# Recognizing a loop surface on a spore coat protein U domain

A site built from loops poses a mixed chemical problem. Its exposed nonpolar side chains offer surface to bury, but they lie among backbone groups that need hydrogen-bond partners once water is displaced. Here a helical minibinder of 71 residues meets such a site on a spore coat protein U domain-containing protein from Enterobacterales. All structures and effects described come from computation, not from experiment.

Target sequence: MKKIITVATLCLLSFSSLAASSPVSVSVSPGSYSHYSSIRITSKVDSVVIKQLIVNRGNCQDAEFASPWKPVRLGFGGAVSHEFTGKGLMVPCNVLEVVVQTSEGAWQFDFDS

Starting binder: SAAKEMLIRMMNAKERLLALKGRKGSREFQEAYREMDEIYEEIRRNPERYSIYALIFAAIIRFVFEEVLEA

Predicted complex (target, then binder):
Amino acid sequence: MKKIITVATLCLLSFSSLAASSPVSVSVSPGSYSHYSSIRITSKVDSVVIKQLIVNRGNCQDAEFASPWKPVRLGFGGAVSHEFTGKGLMVPCNVLEVVVQTSEGAWQFDFDS
Amino acid sequence: SAAKEMLIRMMNAKERLLALKGRKGSREFQEAYREMDEIYEEIRRNPERYSIYALIFAAIIRFVFEEVLEA
């Protein structure tokens, strides 16, 4: 029924349901060190606040303790990058899942190992 | 202060790791590595407590990765 409800309101009302797409895109790249991963958040909308990133359900942690994550507002095409590491000095962060908590809700992105 | 004591502790751990760079399989290196790992985790778990020296801690960690561990 979820897909049918979305399609069933395709006339006028279902277009509101289609607006549930993510306000951001997420990419993962190698970090500064082999056990780091860099996560880039790009806004697809005119204004969105990126409140928090949850990486691998908390098994990857903020690697930038000199400049730790803080909420940031992005305009259309604006981006921010941040590095993550595993739990421990040299433990790798192999990103499989990123949850981006935003002013528009929380959005999950899945990645291949 | 607790932050200053942690900085001294971290600098001592860094010097031991550097001195043992050629003997990474030794028990002495593993002990220094474990000490640095404990310091690293403490700083990460308590960022506000150690924020006054955060840039210095980051520089020490970068040095250890690049010059000792070759990460």

In the starting model, the binder's second and third helices gather around target Phe65 and the target pair Leu89 and Met90, while helix 3 also reaches target Tyr33, His35 and Tyr36. Both chains have a Tyr33 and a Phe65. Every swap is in the binder, and each mutant is compared with its parent sequence, the best design up to that point.

## 1. Asp37→Trp

Swapping Asp37→Trp in helix 2 causes a large predicted loss of affinity. The aspartate rests against target Leu89 and hydrogen-bonds to its backbone, whereas the mutant cannot be placed reliably on the target. An indole cannot accept a hydrogen bond as a carboxylate does, and it is probably too bulky for so close an approach.

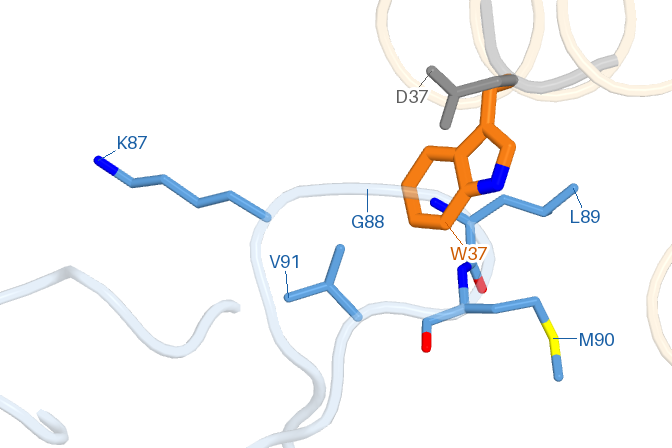
Asp37→Trp laid onto the parent's pose, with the old side chain gray, the new one orange and target Lys87 to Val91 blue. Throughout, dashed lines are the polar contacts of just the one model drawn; only those that persist from model to model count as bonds in the text.

## 2. Phe57→His and Glu66→Ala

With Phe57→His and Glu66→Ala in helix 3, predicted binding is much weaker. In the parent, Phe57 lies against target Phe65 and Glu66 hydrogen-bonds to target Tyr33. The mutant has no well-defined binding mode. Histidine makes a nonpolar contact more polar and alanine removes an acceptor, so either swap could be responsible.

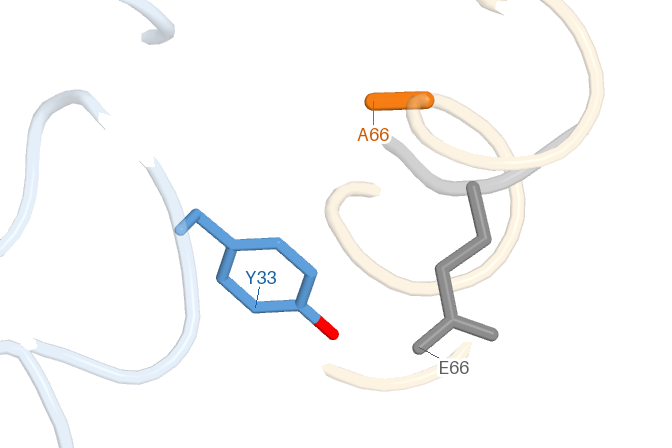
Glu66→Ala superimposed on the parent's pose, beside target Tyr33.

## 3. Ile61→Thr

The helix 3 swap Ile61→Thr is strongly disfavored by the calculation. Isoleucine forms part of the nonpolar wall around target Phe65, and with threonine no dependable complex emerges. Both residues are β-branched, which suggests that the cost lies in losing hydrocarbon surface and bringing a hydroxyl toward the ring.

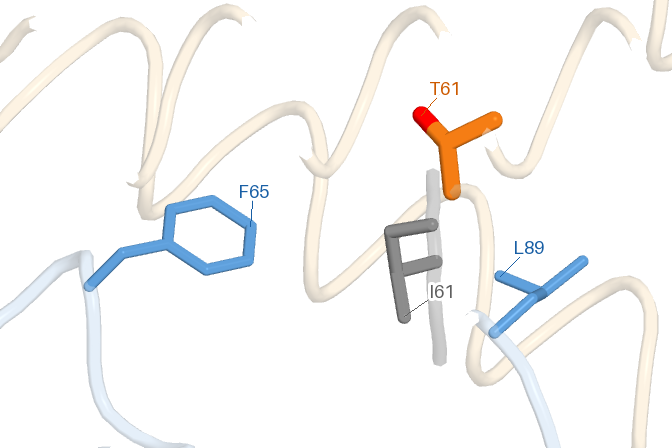
Ile61→Thr laid onto the parent's pose, with target Phe65 and Leu89.

## 4. Ser51→Ala

When the loop swap Ser51→Ala is made, predicted affinity increases. Neither residue keeps up a contact with the target, so the interface does not explain the gain. An effect on the conformation of the loop leading into helix 3 is possible. This mutant becomes the parent sequence.

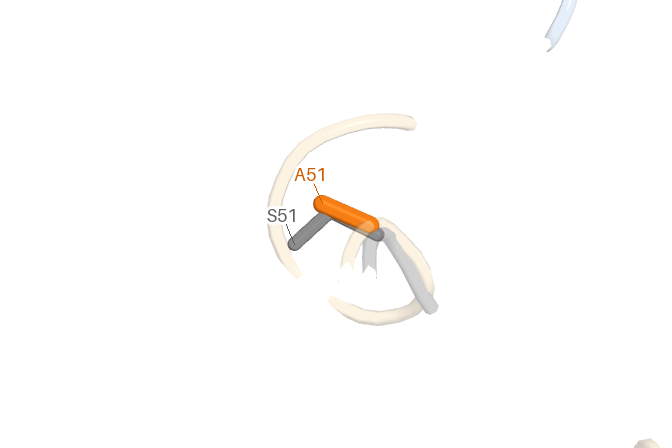
Ser51→Ala, with no target residue near enough to be drawn.

## 5. Tyr40→Trp and Ala71→Phe

Combining Tyr40→Trp in helix 2 with Ala71→Phe at the C-terminus gives a large predicted loss. Tryptophan retains the tyrosine's contacts with target Phe65 and Leu89, but target Gly88 loses its packing with both this position and binder Glu41. Phe71 adds target His35 to the alanine's partners, target Tyr33 and Met90, and binder Ala54 reaches target Ala66. The larger ring at position 40 may fit poorly beside the glycine, although its effect is not isolated.

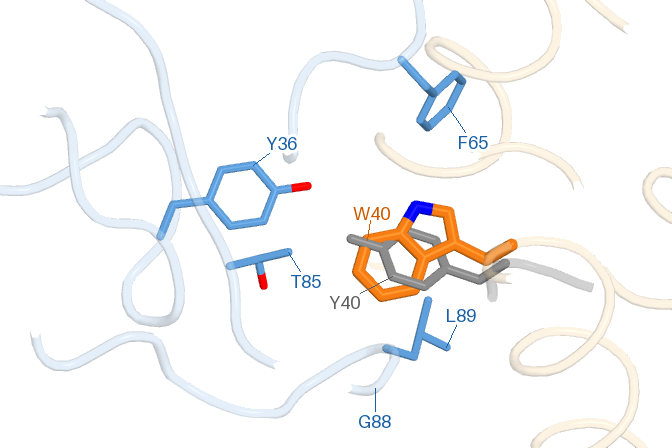
Tyr40→Trp among target Tyr36, Phe65, Thr85, Gly88 and Leu89.

## 6. Asp37→Glu and Tyr40→Leu

After Asp37→Glu and Tyr40→Leu, both in helix 2, predicted affinity decreases. Glutamate preserves the hydrogen bond to the backbone of target Leu89 and also touches target Gly88. Leucine keeps only target Phe65, giving up the tyrosine's reach to Gly88 and Leu89. Binder Glu41 loses its hold on target Gly88, and binder Ala71 leaves target Tyr33. Leucine may be too short to bridge the target loops, but glutamate could share the cost.

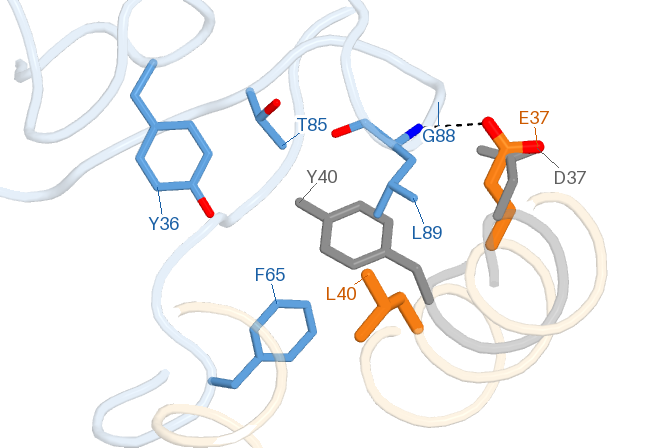
Tyr40→Leu and Asp37→Glu, with target Tyr36, Phe65, Gly88 and Leu89.

## 7. Gln30→Glu and Leu55→Val

Gln30→Glu in helix 2 and Leu55→Val in helix 3 together yield a predicted gain. Position 30 has no lasting contact with the target in either form, and valine, like leucine, only grazes target Ala66. The contacts therefore offer no explanation. Both swaps join Ala51 in the parent sequence.

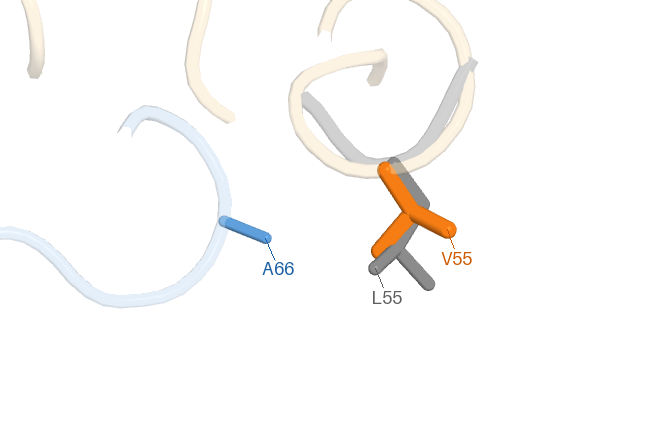
Leu55→Val beside target Ala66.

## 8. Ala58→Met and Leu69→Gln

The helix 3 pair Ala58→Met and Leu69→Gln makes predicted binding far weaker. Ala58 lies just within reach of target Phe65 and Ala66, while Leu69 covers target Leu89 and Met90. The mutant's placement is uncertain. Methionine may overfill the space above the alanine, or the glutamine amide may be a poor partner for a nonpolar patch.

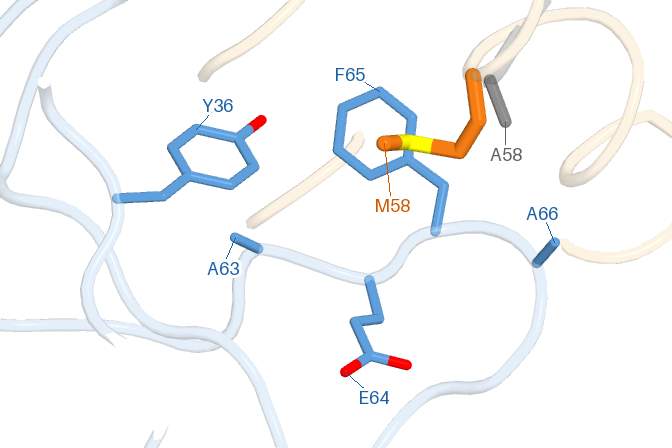
Ala58→Met laid onto the parent's pose, with target Tyr36 and Ala63 to Ala66.

## 9. Ile43→Leu and Ala58→Val

A mutant carrying Ile43→Leu in helix 2 and Ala58→Val in helix 3 is favored by the calculation. Leucine maintains the contact with target Phe65, and valine presses against that ring where alanine only brushes it. Binder Pro47 and Ala54 gain contacts with target Pro68 and Ala66, respectively, although binder Glu41 loses its packing with target Lys87 and Gly88. A snugger enclosure of the phenyl ring plausibly accounts for the gain, which cannot be assigned to either swap alone. Both are carried forward.

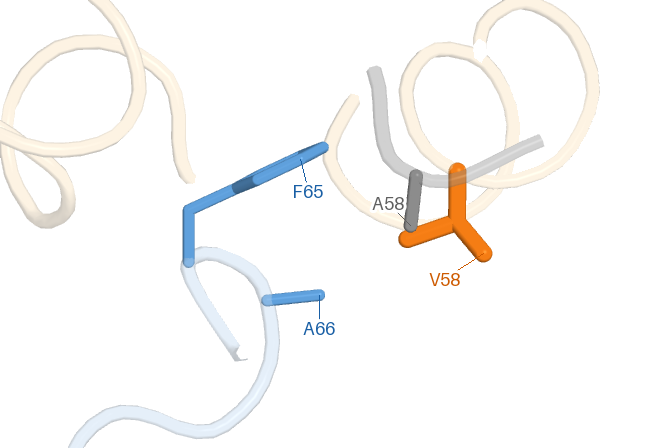
Ala58→Val next to target Phe65 and Ala66.

## 10. Leu43→Phe

With Leu43→Phe in the new parent sequence, predicted affinity decreases sharply. Phenylalanine still meets target Phe65, but the neighboring hydrogen bonds change. Binder Tyr40 loses its bond to target Tyr36, and binder Arg44 releases the backbone of target Thr85 and Gly86 while gaining a bond to target Gln61. Since isoleucine and leucine both fit here, the larger ring probably pushes the surrounding groups out of register.

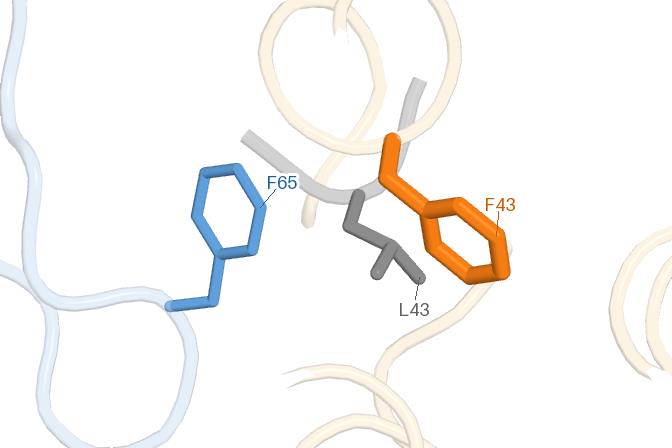
Leu43→Phe beside target Phe65.

## 11. Glu66→Val and Ala71→His

Glu66→Val in helix 3 and Ala71→His at the chain's end bring a large predicted loss. Valine cannot reproduce the glutamate's hydrogen bond to target Tyr33 and scarcely reaches the ring, while histidine abandons the alanine's contacts with target Tyr33 and Met90. Farther away, binder Tyr40 leaves target Gly88, and binder Arg44 trades backbone bonds to target Gln61 and Thr85 for one to the Gln61 side chain. Loosening this edge may shift the whole interface.

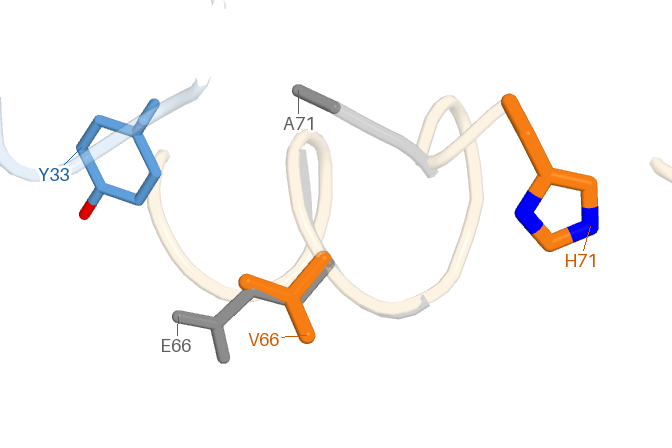
Ala71→His and Glu66→Val near target Tyr33, with the parent laid onto the mutant's pose.

## 12. Asp37→Pro and Leu43→Gln

For Asp37→Pro with Leu43→Gln, predicted binding is much weaker. The parent residues engage target Leu89 and Phe65, respectively, and the mutant finds no convincing position on the target. Proline removes the carboxylate and tends to distort a helix, while glutamine brings an amide into a nonpolar cluster. Either could compromise the binding face of helix 2.

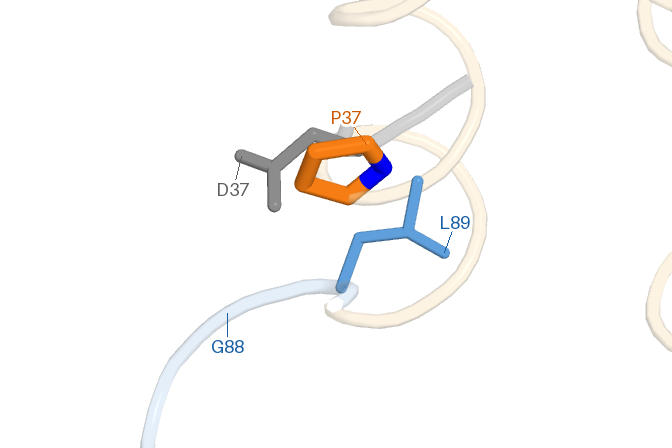
Asp37→Pro superimposed on the parent's pose, with target Gly88 and Leu89.

## 13. Asp37→Asn and Arg62→Asp

Asp37→Asn in helix 2, paired with Arg62→Asp in helix 3, is heavily disfavored by the calculation. Asparagine keeps the backbone bond to target Leu89, and Asp62 hydrogen-bonds to target Tyr33, which the arginine only skims. Binder Val58 and Glu70 also gain contacts with target Ala66 and Tyr33, respectively. However, binder Arg44 loses the backbone of target Gln61, Thr85 and Gly86, picking up the Gln61 side chain. That disruption may outweigh the additions, but the local contacts do not explain it.

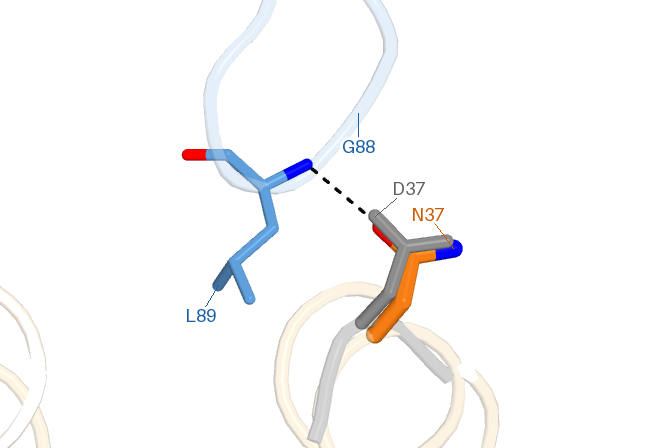
Asp37→Asn beside target Gly88 and Leu89.

## 14. Tyr33→Arg and Val58→Gly

On swapping Tyr33→Arg in helix 2 and Val58→Gly in helix 3, predicted affinity decreases steeply. Binder Tyr33 normally covers target Leu89 and Met90, and Val58 abuts target Phe65. The mutant yields no trustworthy arrangement. Both nonpolar patches probably suffer, since one receives a charge and the other loses a side chain. Glycine may also weaken the helix.

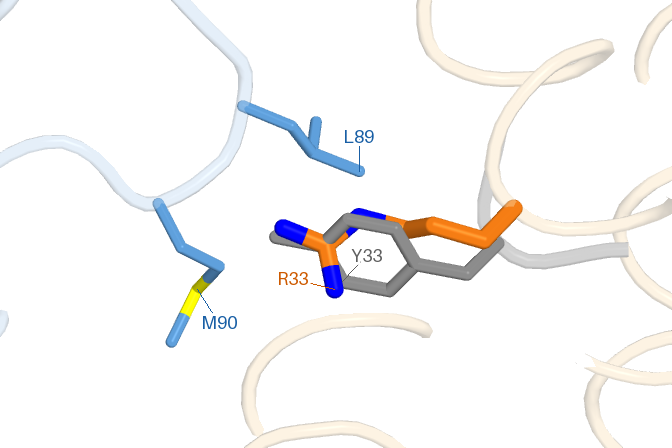
Tyr33→Arg with target Leu89 and Met90.

## 15. Arg44→Asn

The single swap Arg44→Asn in helix 2 leaves predicted binding weaker. Arginine lies along target Gln61 and Phe65 and hydrogen-bonds to the backbone of target Gln61, Asp62, Thr85 and Gly86. Asparagine retains only a contact with Gln61, and a new bond from binder Glu41 to that residue does not compensate. A short amide apparently lacks the reach and the donors with which arginine ties separate loops together.

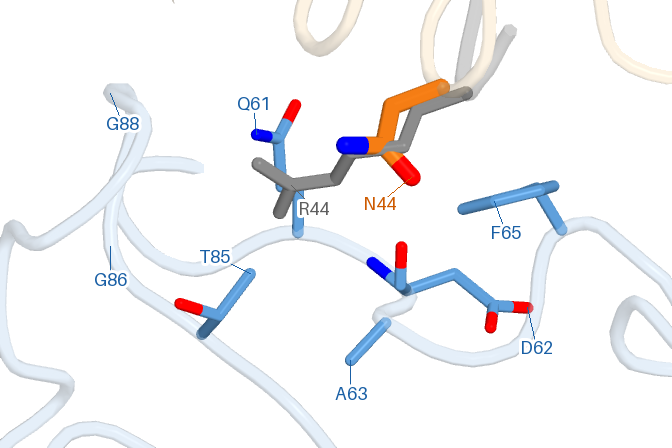
Arg44→Asn amid target Gln61, Asp62, Phe65, Thr85 and Gly86.

## 16. Ala32→Arg and Tyr33→Leu

The adjacent helix 2 swaps Ala32→Arg and Tyr33→Leu produce a large predicted loss. Position 32 makes no persistent contact before or after. Leucine loses the tyrosine's contact with target Met90 and hardly reaches target Leu89. Binder Tyr40 also leaves target Gly88, and binder Glu41 and Arg44 lose backbone bonds to target Gly88 and Gln61, with Arg44 turning to the Gln61 side chain. Nonpolar character alone seems insufficient at position 33, though the added arginine may contribute.

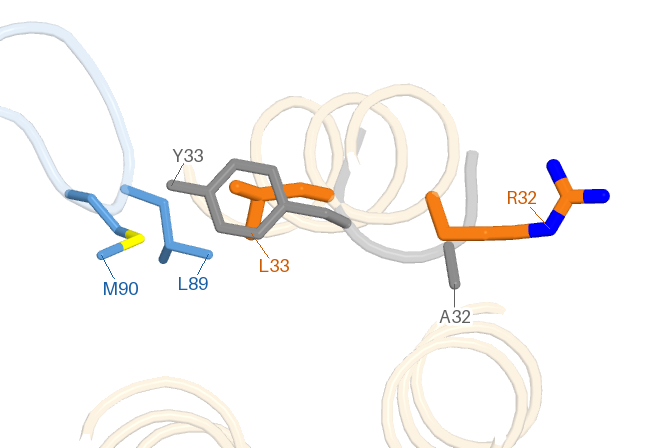
Tyr33→Leu and Ala32→Arg, with target Leu89 and Met90.

## 17. Ile61→Val and Glu66→Ser

Shortening two helix 3 side chains, by Ile61→Val and Glu66→Ser, decreases predicted affinity. Valine still touches target Phe65, but serine loses the glutamate's packing and hydrogen bond with target Tyr33. Binder Ala71 leaves target Tyr33 and Met90, while binder Glu70 takes up target Met90 and bonds to target Ser34. The weakened hold on the tyrosine is a plausible cause, although the methyl group lost at position 61 may matter too.

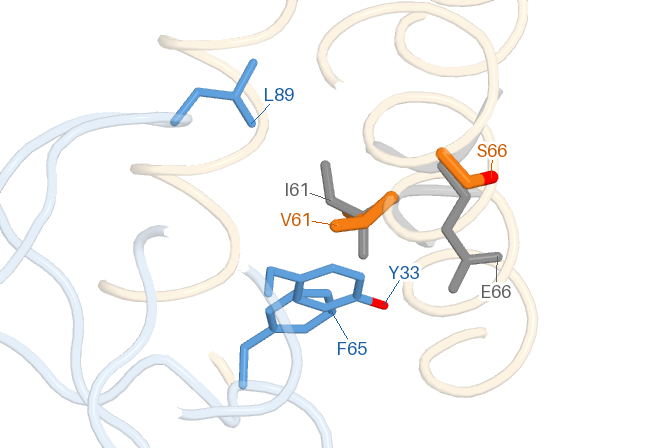
Ile61→Val and Glu66→Ser, with target Tyr33, Phe65 and Leu89.

## 18. Tyr33→Asn

Made alone, Tyr33→Asn is strongly disfavored by the calculation. Without the ring that covers target Leu89 and Met90, the binder has no reliably modelled position. This swap isolates position 33 and agrees with the arginine and leucine mutants, suggesting that the patch needs a broad aromatic face.

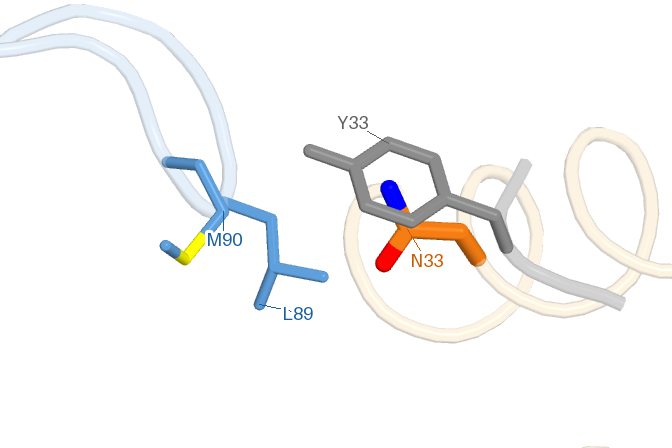
Tyr33→Asn laid onto the parent's pose, beside target Leu89 and Met90.

## 19. Ala2→Glu and Phe65→Arg

With Ala2→Glu in helix 1 and Phe65→Arg in helix 3, predicted binding is far weaker. Ala2 has no regular target partner, whereas binder Phe65 nestles among target Tyr33, His35, Tyr36, Leu89 and Met90. No credible complex is obtained for the mutant. Placing a charge in this largely nonpolar hollow is the likelier cause, although the swaps are not tested separately.

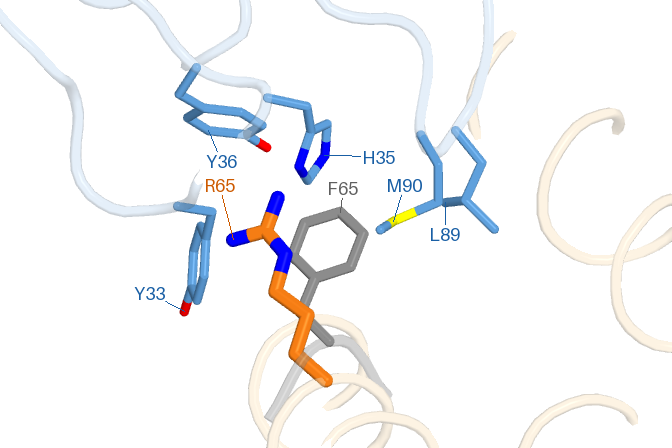
Phe65→Arg laid onto the parent's pose, among target Tyr33, His35, Tyr36, Leu89 and Met90.

## What the site asks of a binder

The best design is mutant 9, which carries Gln30→Glu, Ile43→Leu, Ser51→Ala, Leu55→Val and Ala58→Val. Its predicted binding is much stronger than that of the starting binder, and its interface is modelled with confidence.

Final binder: SAAKEMLIRMMNAKERLLALKGRKGSREFEEAYREMDEIYEELRRNPERYAIYAVIFVAIIRFVFEEVLEA

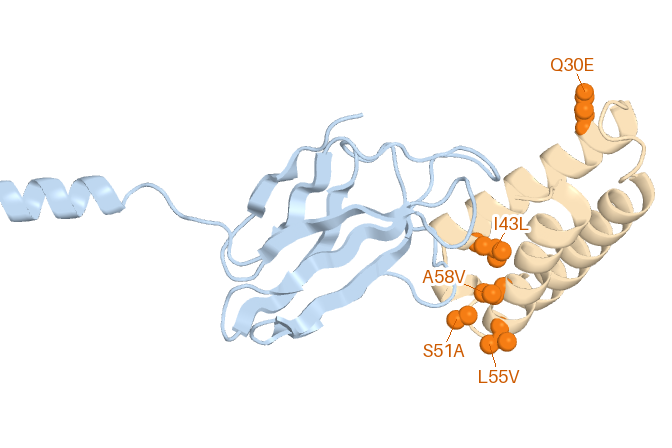
The final complex, with the target pale blue, the binder pale orange and the side chains that differ from the start as orange spheres.

The predictions favor a closely fitted nonpolar enclosure for target Phe65, built from binder Leu43, Phe57, Val58 and Ile61, with Pro47 at its edge. Aliphatic side chains of moderate size suit positions 43, 58 and 61. Around target Leu89 and Met90, they favor aromatic rings at binder positions 33 and 65, supported by binder Met36, Leu69 and a small Ala71. Binder Tyr40 spans the two patches.

The favored polar groups mostly address the target's backbone. Binder Asp37 bonds to target Leu89, binder Glu41 to target Gly88, and the long binder Arg44 to the loops bearing target Gln61 and Thr85. Binder Glu66 secures the side chain of target Tyr33. Swaps with little or no target contact can also bring predicted gains, for reasons the interface does not reveal.

Single swaps argue against bulky rings at binder positions 37 and 43, small polar residues at 33 and 61, and a short side chain at 44. Paired swaps suggest, less directly, avoiding replacements for binder Tyr40, Phe65 and Glu66. Throughout, the predictions favor filling space around the target's nonpolar side chains only so far as the hydrogen bonds to its backbone stay in place.